# Mutations at the interface of a minibinder and a DUF1877 protein

A methionine at the very tip of the chain marked one edge of the binding site on the target, a DUF1877 domain-containing protein from Exiguobacterium. A 93-residue minibinder was modelled with two helices against this site. However plausible, all structures and binding effects described here were computed, not measured.

Target sequence: MMETTHYIRISPEVWVSFGQDPEMILDWLLHVHSQQRDTYETLTLPRIERFQKILGQIEIYIDGDDTYNLEMAVIGEELIVNEKQAVVVGILTPQLLHIVKDAMNAFTKEDVADMAFVDHDGFDDVWLKWTLLKRFCEEASERDELVLIYYE

Starting binder sequence: KEPKYRKNIFKTLRVIVTAYQDAIDSGSSSEEKQNLLKVLEKLLNIFFFSFDDDDEDFDELLDFLEEAISTRSDDPGAAELFEYIREARRRRR

Folding the sequences together gives this model.
Amino acid sequence: MMETTHYIRISPEVWVSFGQDPEMILDWLLHVHSQQRDTYETLTLPRIERFQKILGQIEIYIDGDDTYNLEMAVIGEELIVNEKQAVVVGILTPQLLHIVKDAMNAFTKEDVADMAFVDHDGFDDVWLKWTLLKRFCEEASERDELVLIYYE
Amino acid sequence: KEPKYRKNIFKTLRVIVTAYQDAIDSGSSSEEKQNLLKVLEKLLNIFFFSFDDDDEDFDELLDFLEEAISTRSDDPGAAELFEYIREARRRRR
């Protein structure tokens, strides 16, 4: 069971510096996390499984014809795995962040509550996570940043 | 139709499942196998809440993984992952 998920905003220049090497991504993430520096904006969400399921009910369109769903906001578009250190990292590109924030902005609290119908008791938690993630994606999108998703 | 991101993530899971089986077959270190099991747990957590109910390819992959784990039940973490998969699959039905 994954207890905590971390979303970390980075500039495109930082992303390019990794050369898509999982070991470099891991070393960077562990450095940022262990030093607890305020250099990078981070959002931490506990136990996202219910939130992810609700997001999975919302279809979004990328490149016109593709049917994706909003759970990409908590999974990422792509997963990078480092088996040697047991790390899984998700990636949200600037283009996807823009699409995610627009999709989330299209829903009112009542709309989200209707989608969480089967999980009524947990709705306050879902709405908090919705609000936090939406704001995080909006801020990242405004700055043309990427988001790394670290599953602890 | 199946979303493109789902295919990419599923391909990642398949690669790691295959890597675990290969690690068993080649007699890889306990540490290497444990790390693969930890990665599998994280990926399966993601996928059980992403892939609803009726994906035959996912079910086939889970069947393969369960068999691989069952032949190595003495590995640290393997029994725990096996029970997790069984519990998650039972809830989907």

On the binder's first helix, K4 formed a salt bridge with target D66, Y5 lay among target Y68, N69, E71 and M72, and I9 met target I75 and L79. The second helix set V39, L43 and I46 against a largely nonpolar surface that included target I75, V81, A86 and V88. This binder served as the initial working design, and each candidate was built from and compared with the working design of the moment.

## I9Q

With I9Q, the binder was predicted to rank alongside the working design. Isoleucine's nonpolar contacts with target I75 and L79 gave way to a hydrogen bond from glutamine to the backbone of target G76, while binder Y5 lost touch with target N69. Gain and loss may have cancelled, and I9 stayed.

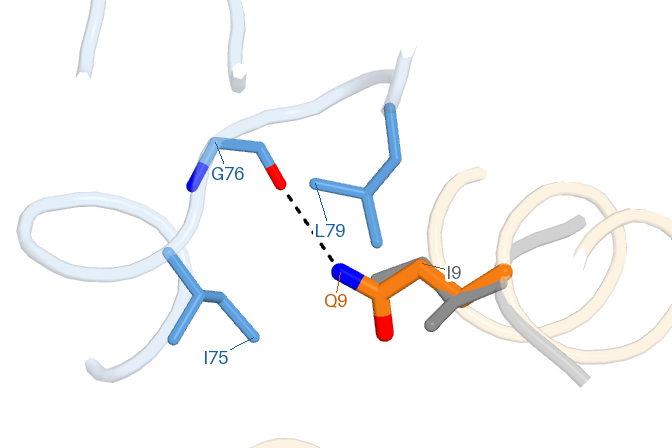
I9Q, with the old side chain in gray, the new one in orange, and target I75, G76 and L79 in blue. Dashes in these pictures mark polar contacts in a single prediction; only those that persist from model to model count as bonds in the text.

## K4L+Y5K+N35Y

The K4L+Y5K+N35Y candidate was expected to bind far more weakly than the working design. It could not be placed reliably on the target and was discarded. The mutations removed the charge paired with target D66, the ring lying against target Y68 and M72, and the amide bonded to the backbone of target K84. Any of these losses could have contributed.

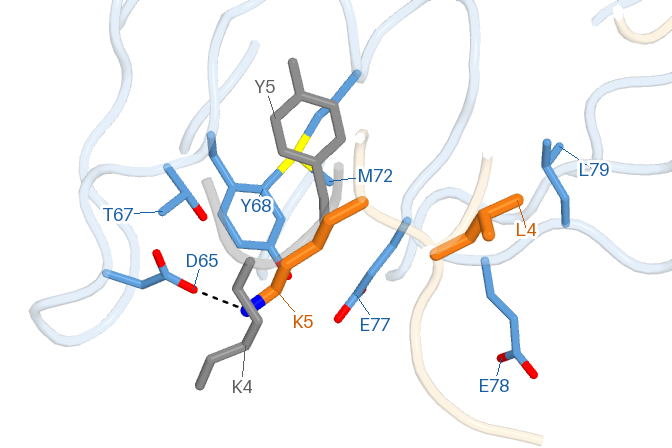
Y5K and K4L, shown with target residues including D65, T67, Y68 and M72.

## E41M

Had E41M been adopted, the target would have been held about as tightly, according to the prediction. The glutamate only grazed target M1, and methionine found no lasting partner. The position seemed too peripheral for the exchange to matter, and E41 remained.

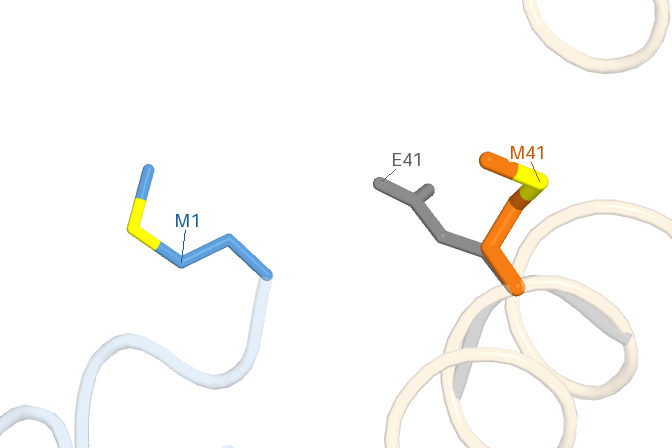
E41M, shown with target M1.

## I9L+I16V+K38E

With I9L+I16V+K38E, the binder's predicted rank fell below that of the working design. L9 still met target I75 and L79, and E38 still met target A86, but the shorter V16 only brushed target E83, where isoleucine had rested. Binder N8 gained a hydrogen bond to the backbone of target E77, while binder S50 lost its bond to target E71. Looser packing or added negative charge near an acidic target may have been responsible. None of the mutations was kept.

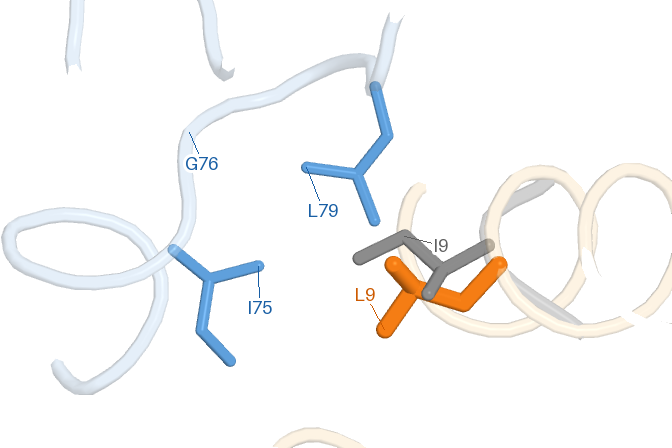
I9L, shown with target I75, G76 and L79.

## K42A

The K42A candidate was expected to bind more weakly than the working design. Lysine had lain against target V88 and donated hydrogen bonds to the backbone of target A86 and Y151. Alanine has neither the reach nor the donor group, which may explain why no dependable binding geometry emerged. K42 was retained.

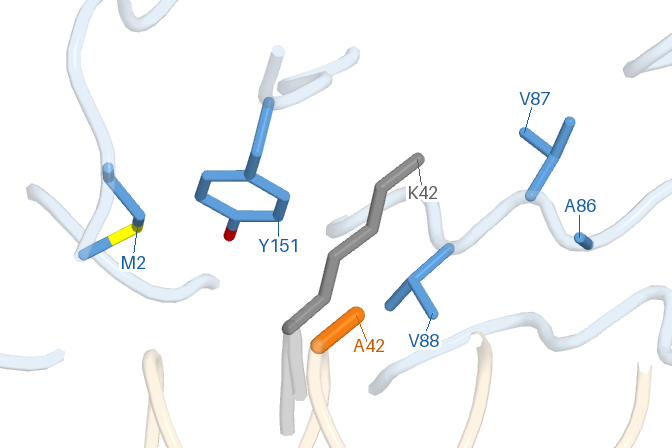
K42A, shown with target M2, A86, V87, V88 and Y151.

## L43N

Adopting L43N would have greatly loosened the predicted hold on the target. Leucine had made a hydrophobic contact with target V88, whereas the mutant's placement was uncertain. An amide was probably a poor match for a surface offering little to replace its bonds to water, and L43 stayed.

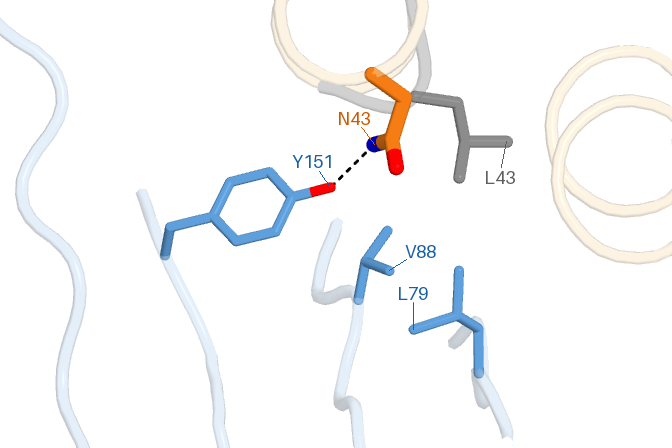
L43N, shown with target L79, V88 and Y151.

## N45D+I46V+S50D

With N45D+I46V+S50D, the binder was computed to rank far below the working design. Originally, N45 had touched target M1 and M2, I46 had nestled among target M2, I75 and Y151, and S50 had hydrogen-bonded to target E71. The candidate gave no trustworthy complex and was dropped. Repulsion between D50 and target E71, or poorer filling by valine, were possible causes that could not be separated.

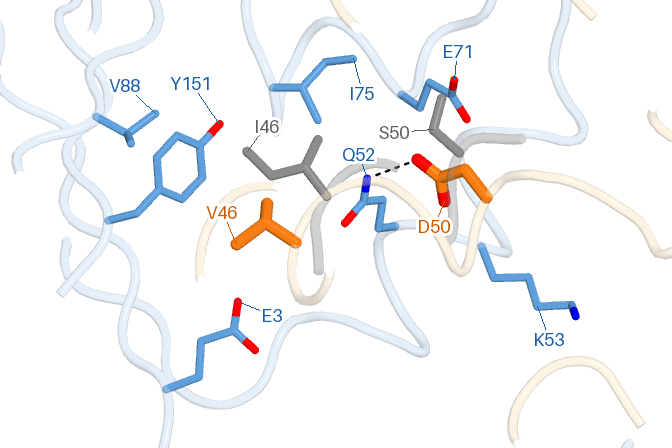
I46V and S50D, shown with target residues including Q52, E71, I75 and Y151.

## N35L+V39M+F49Y

Much weaker binding was expected of N35L+V39M+F49Y than of the working design. Leucine could not reproduce the hydrogen bond from N35 to the backbone of target K84. Methionine put a longer chain where V39 had met target V81 and A86, and tyrosine added a hydroxyl to the ring beside target E49 and Q52. Without a reliable model of the complex, the cause remained open, and the candidate was set aside.

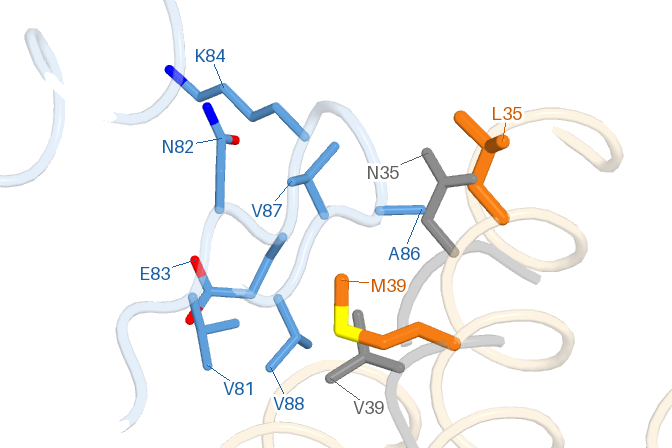
V39M and N35L, shown with target residues including V81, E83, K84 and A86.

## Y5N+R6K+V39I

Once Y5N+R6K+V39I was introduced, the target was predicted to be held more tightly. N5 gave up tyrosine's hydrogen bond to target E71 for one to the backbone of target N69. K6 also touched target N69, where arginine had lacked a steady partner, and I39 extended valine's contacts to target E83.

Nearby, binder K4 formed a backbone-to-backbone hydrogen bond with target T67, and binder N8 bonded to the backbone of target E77. The start of the first helix appeared better seated, although no single mutation could be credited. All three entered the working design.

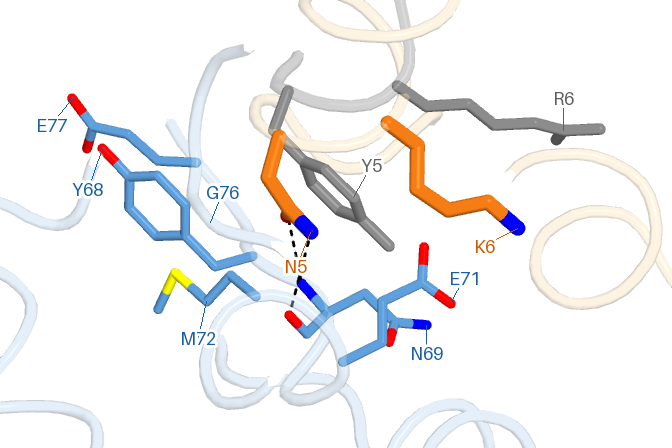
Y5N and R6K, shown with target residues including Y68, N69, M72 and E77.

## F49T

With F49T, the binder's predicted standing matched that of the working design. Phenylalanine had rested against target E49, and threonine touched target Q52 and K53 as well. This polar patch apparently had no particular need for a ring, but the mutation brought no advantage and was not kept.

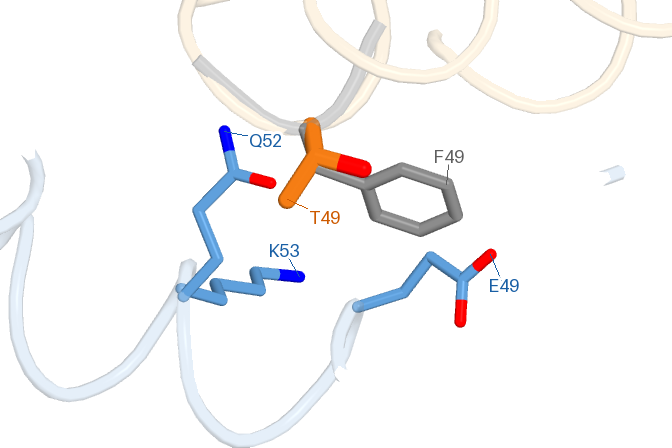
F49T, shown with target E49, Q52 and K53.

## F49Y

The F49Y candidate was expected to bind about as tightly as the working design. Either ring lay against target E49, and the hydroxyl found no hydrogen-bond partner on the target. Binder N8 lost contact with target E78 at no evident cost. F49 stayed, and the result hinted that the earlier setback involving F49Y arose from its companion mutations.

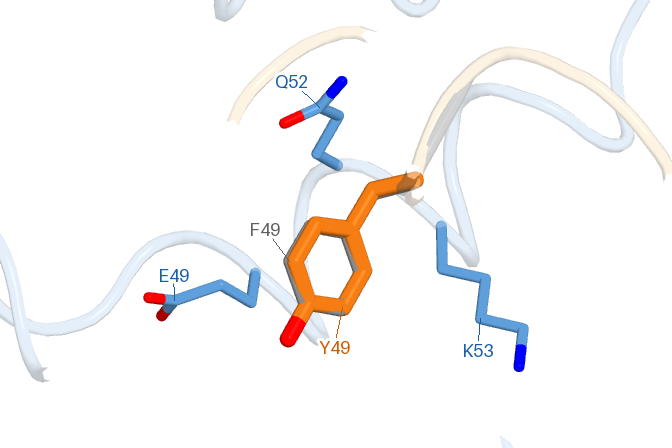
F49Y, shown with target E49, Q52 and K53.

## I9Y

Adopting I9Y tightened the predicted hold on the target. Isoleucine had by then touched only target L79, whereas tyrosine lay against target E71 and I75 and hydrogen-bonded to the backbone of target G76. Glutamine had reached the same backbone without benefit in the starting design, so the advantage may have come from combining that bond with a broad packing surface. Y9 was carried forward.

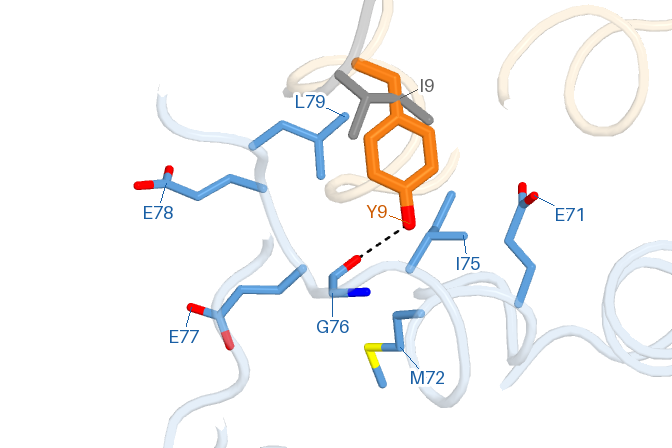
I9Y, shown with target residues including E71, I75, G76 and L79.

## I39N

With I39N, the binder was predicted to rank below the working design. Asparagine kept contact with target V81 and A86 and added hydrogen bonds to the backbone of target N82 and V87. However, it no longer touched target E83, whose backbone also lost a bond from binder N35. The new bonds probably failed to repay the cost of burying a polar group, and I39 was retained.

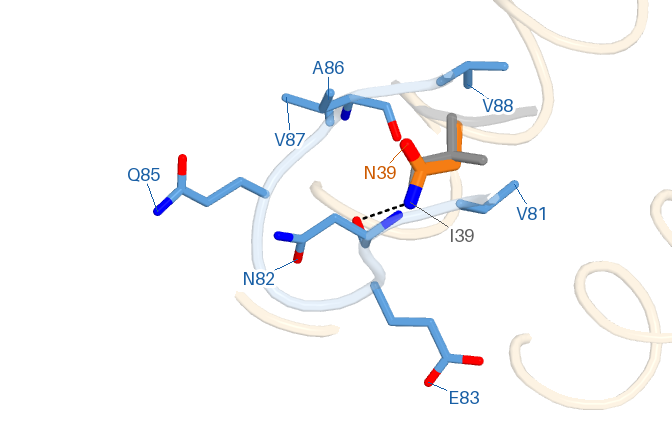
I39N, shown with target residues including V81, N82, E83, A86 and V87.

## N45V

The N45V candidate was expected to bind much as the working design did. Valine touched target M2 in addition to target M1, and binder Y9 and F47 gained contacts with target L79 and I75, respectively. Binder K42 lost its hydrogen bond to the backbone of target A86. The extra nonpolar contact yielded no net benefit, and valine was not adopted.

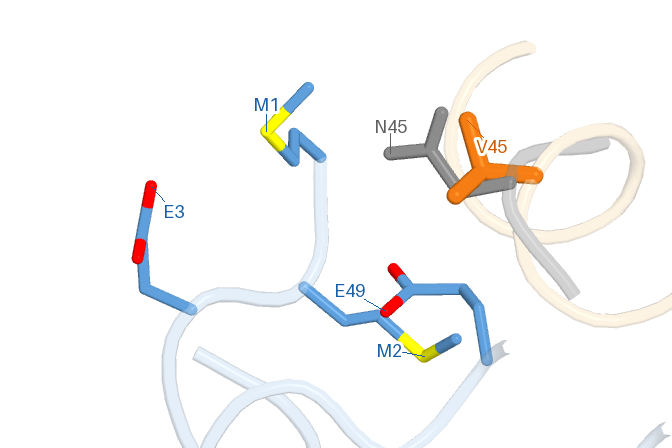
N45V, shown with target M1, M2, E3 and E49.

## N5H+Y9F+S50K

Had N5H+Y9F+S50K been adopted, the modelled hold on the target would have weakened. H5 bonded to target E71 instead of the backbone of target N69. F9 spread along target I75 through L79 but lacked the hydroxyl that had bonded to target G76, and K50 lost serine's bond to target E71. Binder P3 and K6 also parted from target N69. The lost hydrogen bonds plausibly outweighed the new contacts, though each mutation's share was unknown. The working design stood.

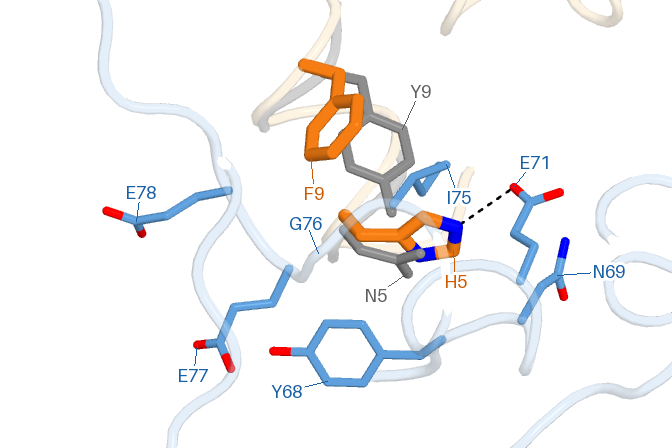
N5H and Y9F, shown with target residues including N69, E71, I75 and G76.

## N45E

With N45E, the binder was predicted to rank above the working design. Glutamate preserved the contact with target M1 and added a hydrogen bond to its backbone, although binder K42 lost its bond to target A86. A carboxylate on a longer side chain may have suited the target's amino terminus, which can carry a positive charge, better than neutral asparagine or valine. E45 joined the working design.

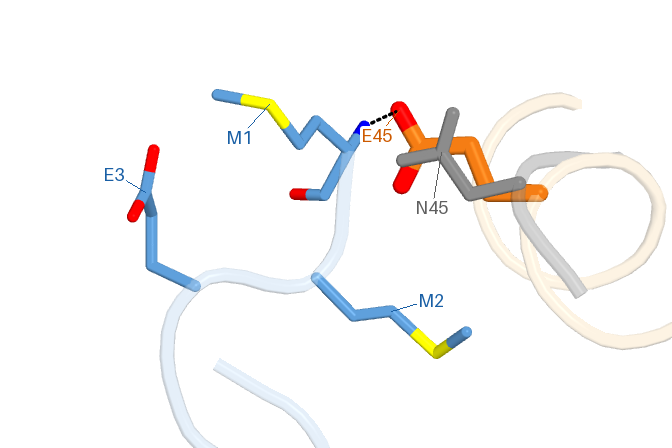
N45E, shown with target M1, M2 and E3.

## K6P

The K6P candidate was expected to bind far more weakly than the working design. Proline lost lysine's contact with target N69, and the hydrogen bonds from binder K4 and N5 to the backbone of target T67 and N69 disappeared. New contacts with target Y68 and L79 evidently did not compensate. Proline's constrained backbone probably reshaped the start of the helix, and K6 was kept.

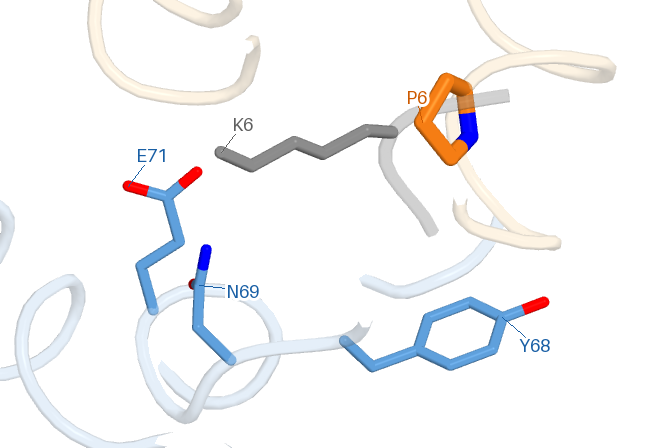
K6P, shown with target Y68, N69 and E71.

## I46L

Adopting I46L would have loosened the predicted hold on the target. Leucine still met target M2, L79 and Y151 but lost target I75 and V88. Target L79 also lost its contact with binder L43 and its backbone hydrogen bond with binder T12. Because the two side chains are isomers, the result suggested a preference for isoleucine's shape, and I46 stayed.

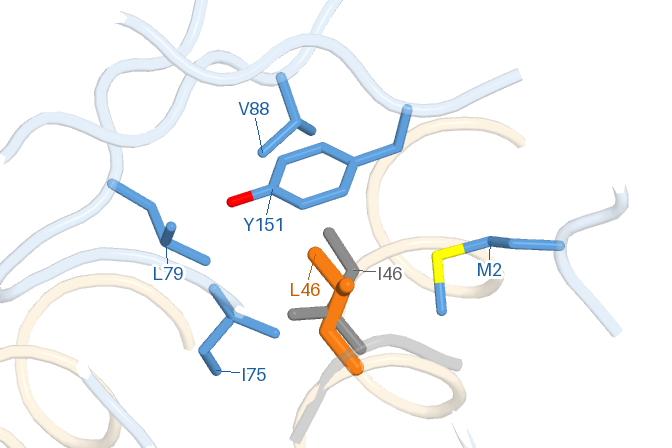
I46L, shown with target M2, I75, L79, V88 and Y151.

## Y5N+R6K+I9Y+V39I+N45E

The best design overall carried Y5N+R6K+I9Y+V39I+N45E. It was predicted to rank far above the starting binder, and its interface was modelled with confidence.

Final binder sequence: KEPKNKKNYFKTLRVIVTAYQDAIDSGSSSEEKQNLLKILEKLLEIFFFSFDDDDEDFDELLDFLEEAISTRSDDPGAAELFEYIREARRRRR

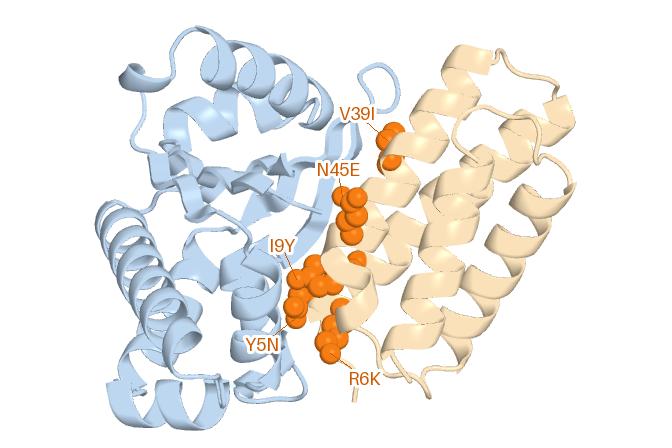
The whole final complex, with the target in pale blue, the binder in pale orange, and side chains that differ from the start as orange spheres.

## What the target asked of a binder

On the second helix, the predictions favored branched hydrophobic residues, I39, L43 and I46, against the surface formed by target I75, L79, V81, A86 and V88. Around them, they preferred lysine to alanine at binder position 42, and glutamate at position 45 beside target M1. Binder N35 and S50 supplied flanking hydrogen bonds, though neither was mutated alone. Binder positions 41 and 49 tolerated the single mutations tried.

On the first helix, the predictions favored hydrogen bonds to the target's backbone, supported by packing. Tyrosine at binder position 9 provided both, and N5 and K6 belonged to the favored arrangement along target T67 to N69, although their benefit was never separated from that of V39I.

The predictions argued against proline at binder position 6, a polar amide at 39 or 43, and even the conservative exchange to leucine at 46.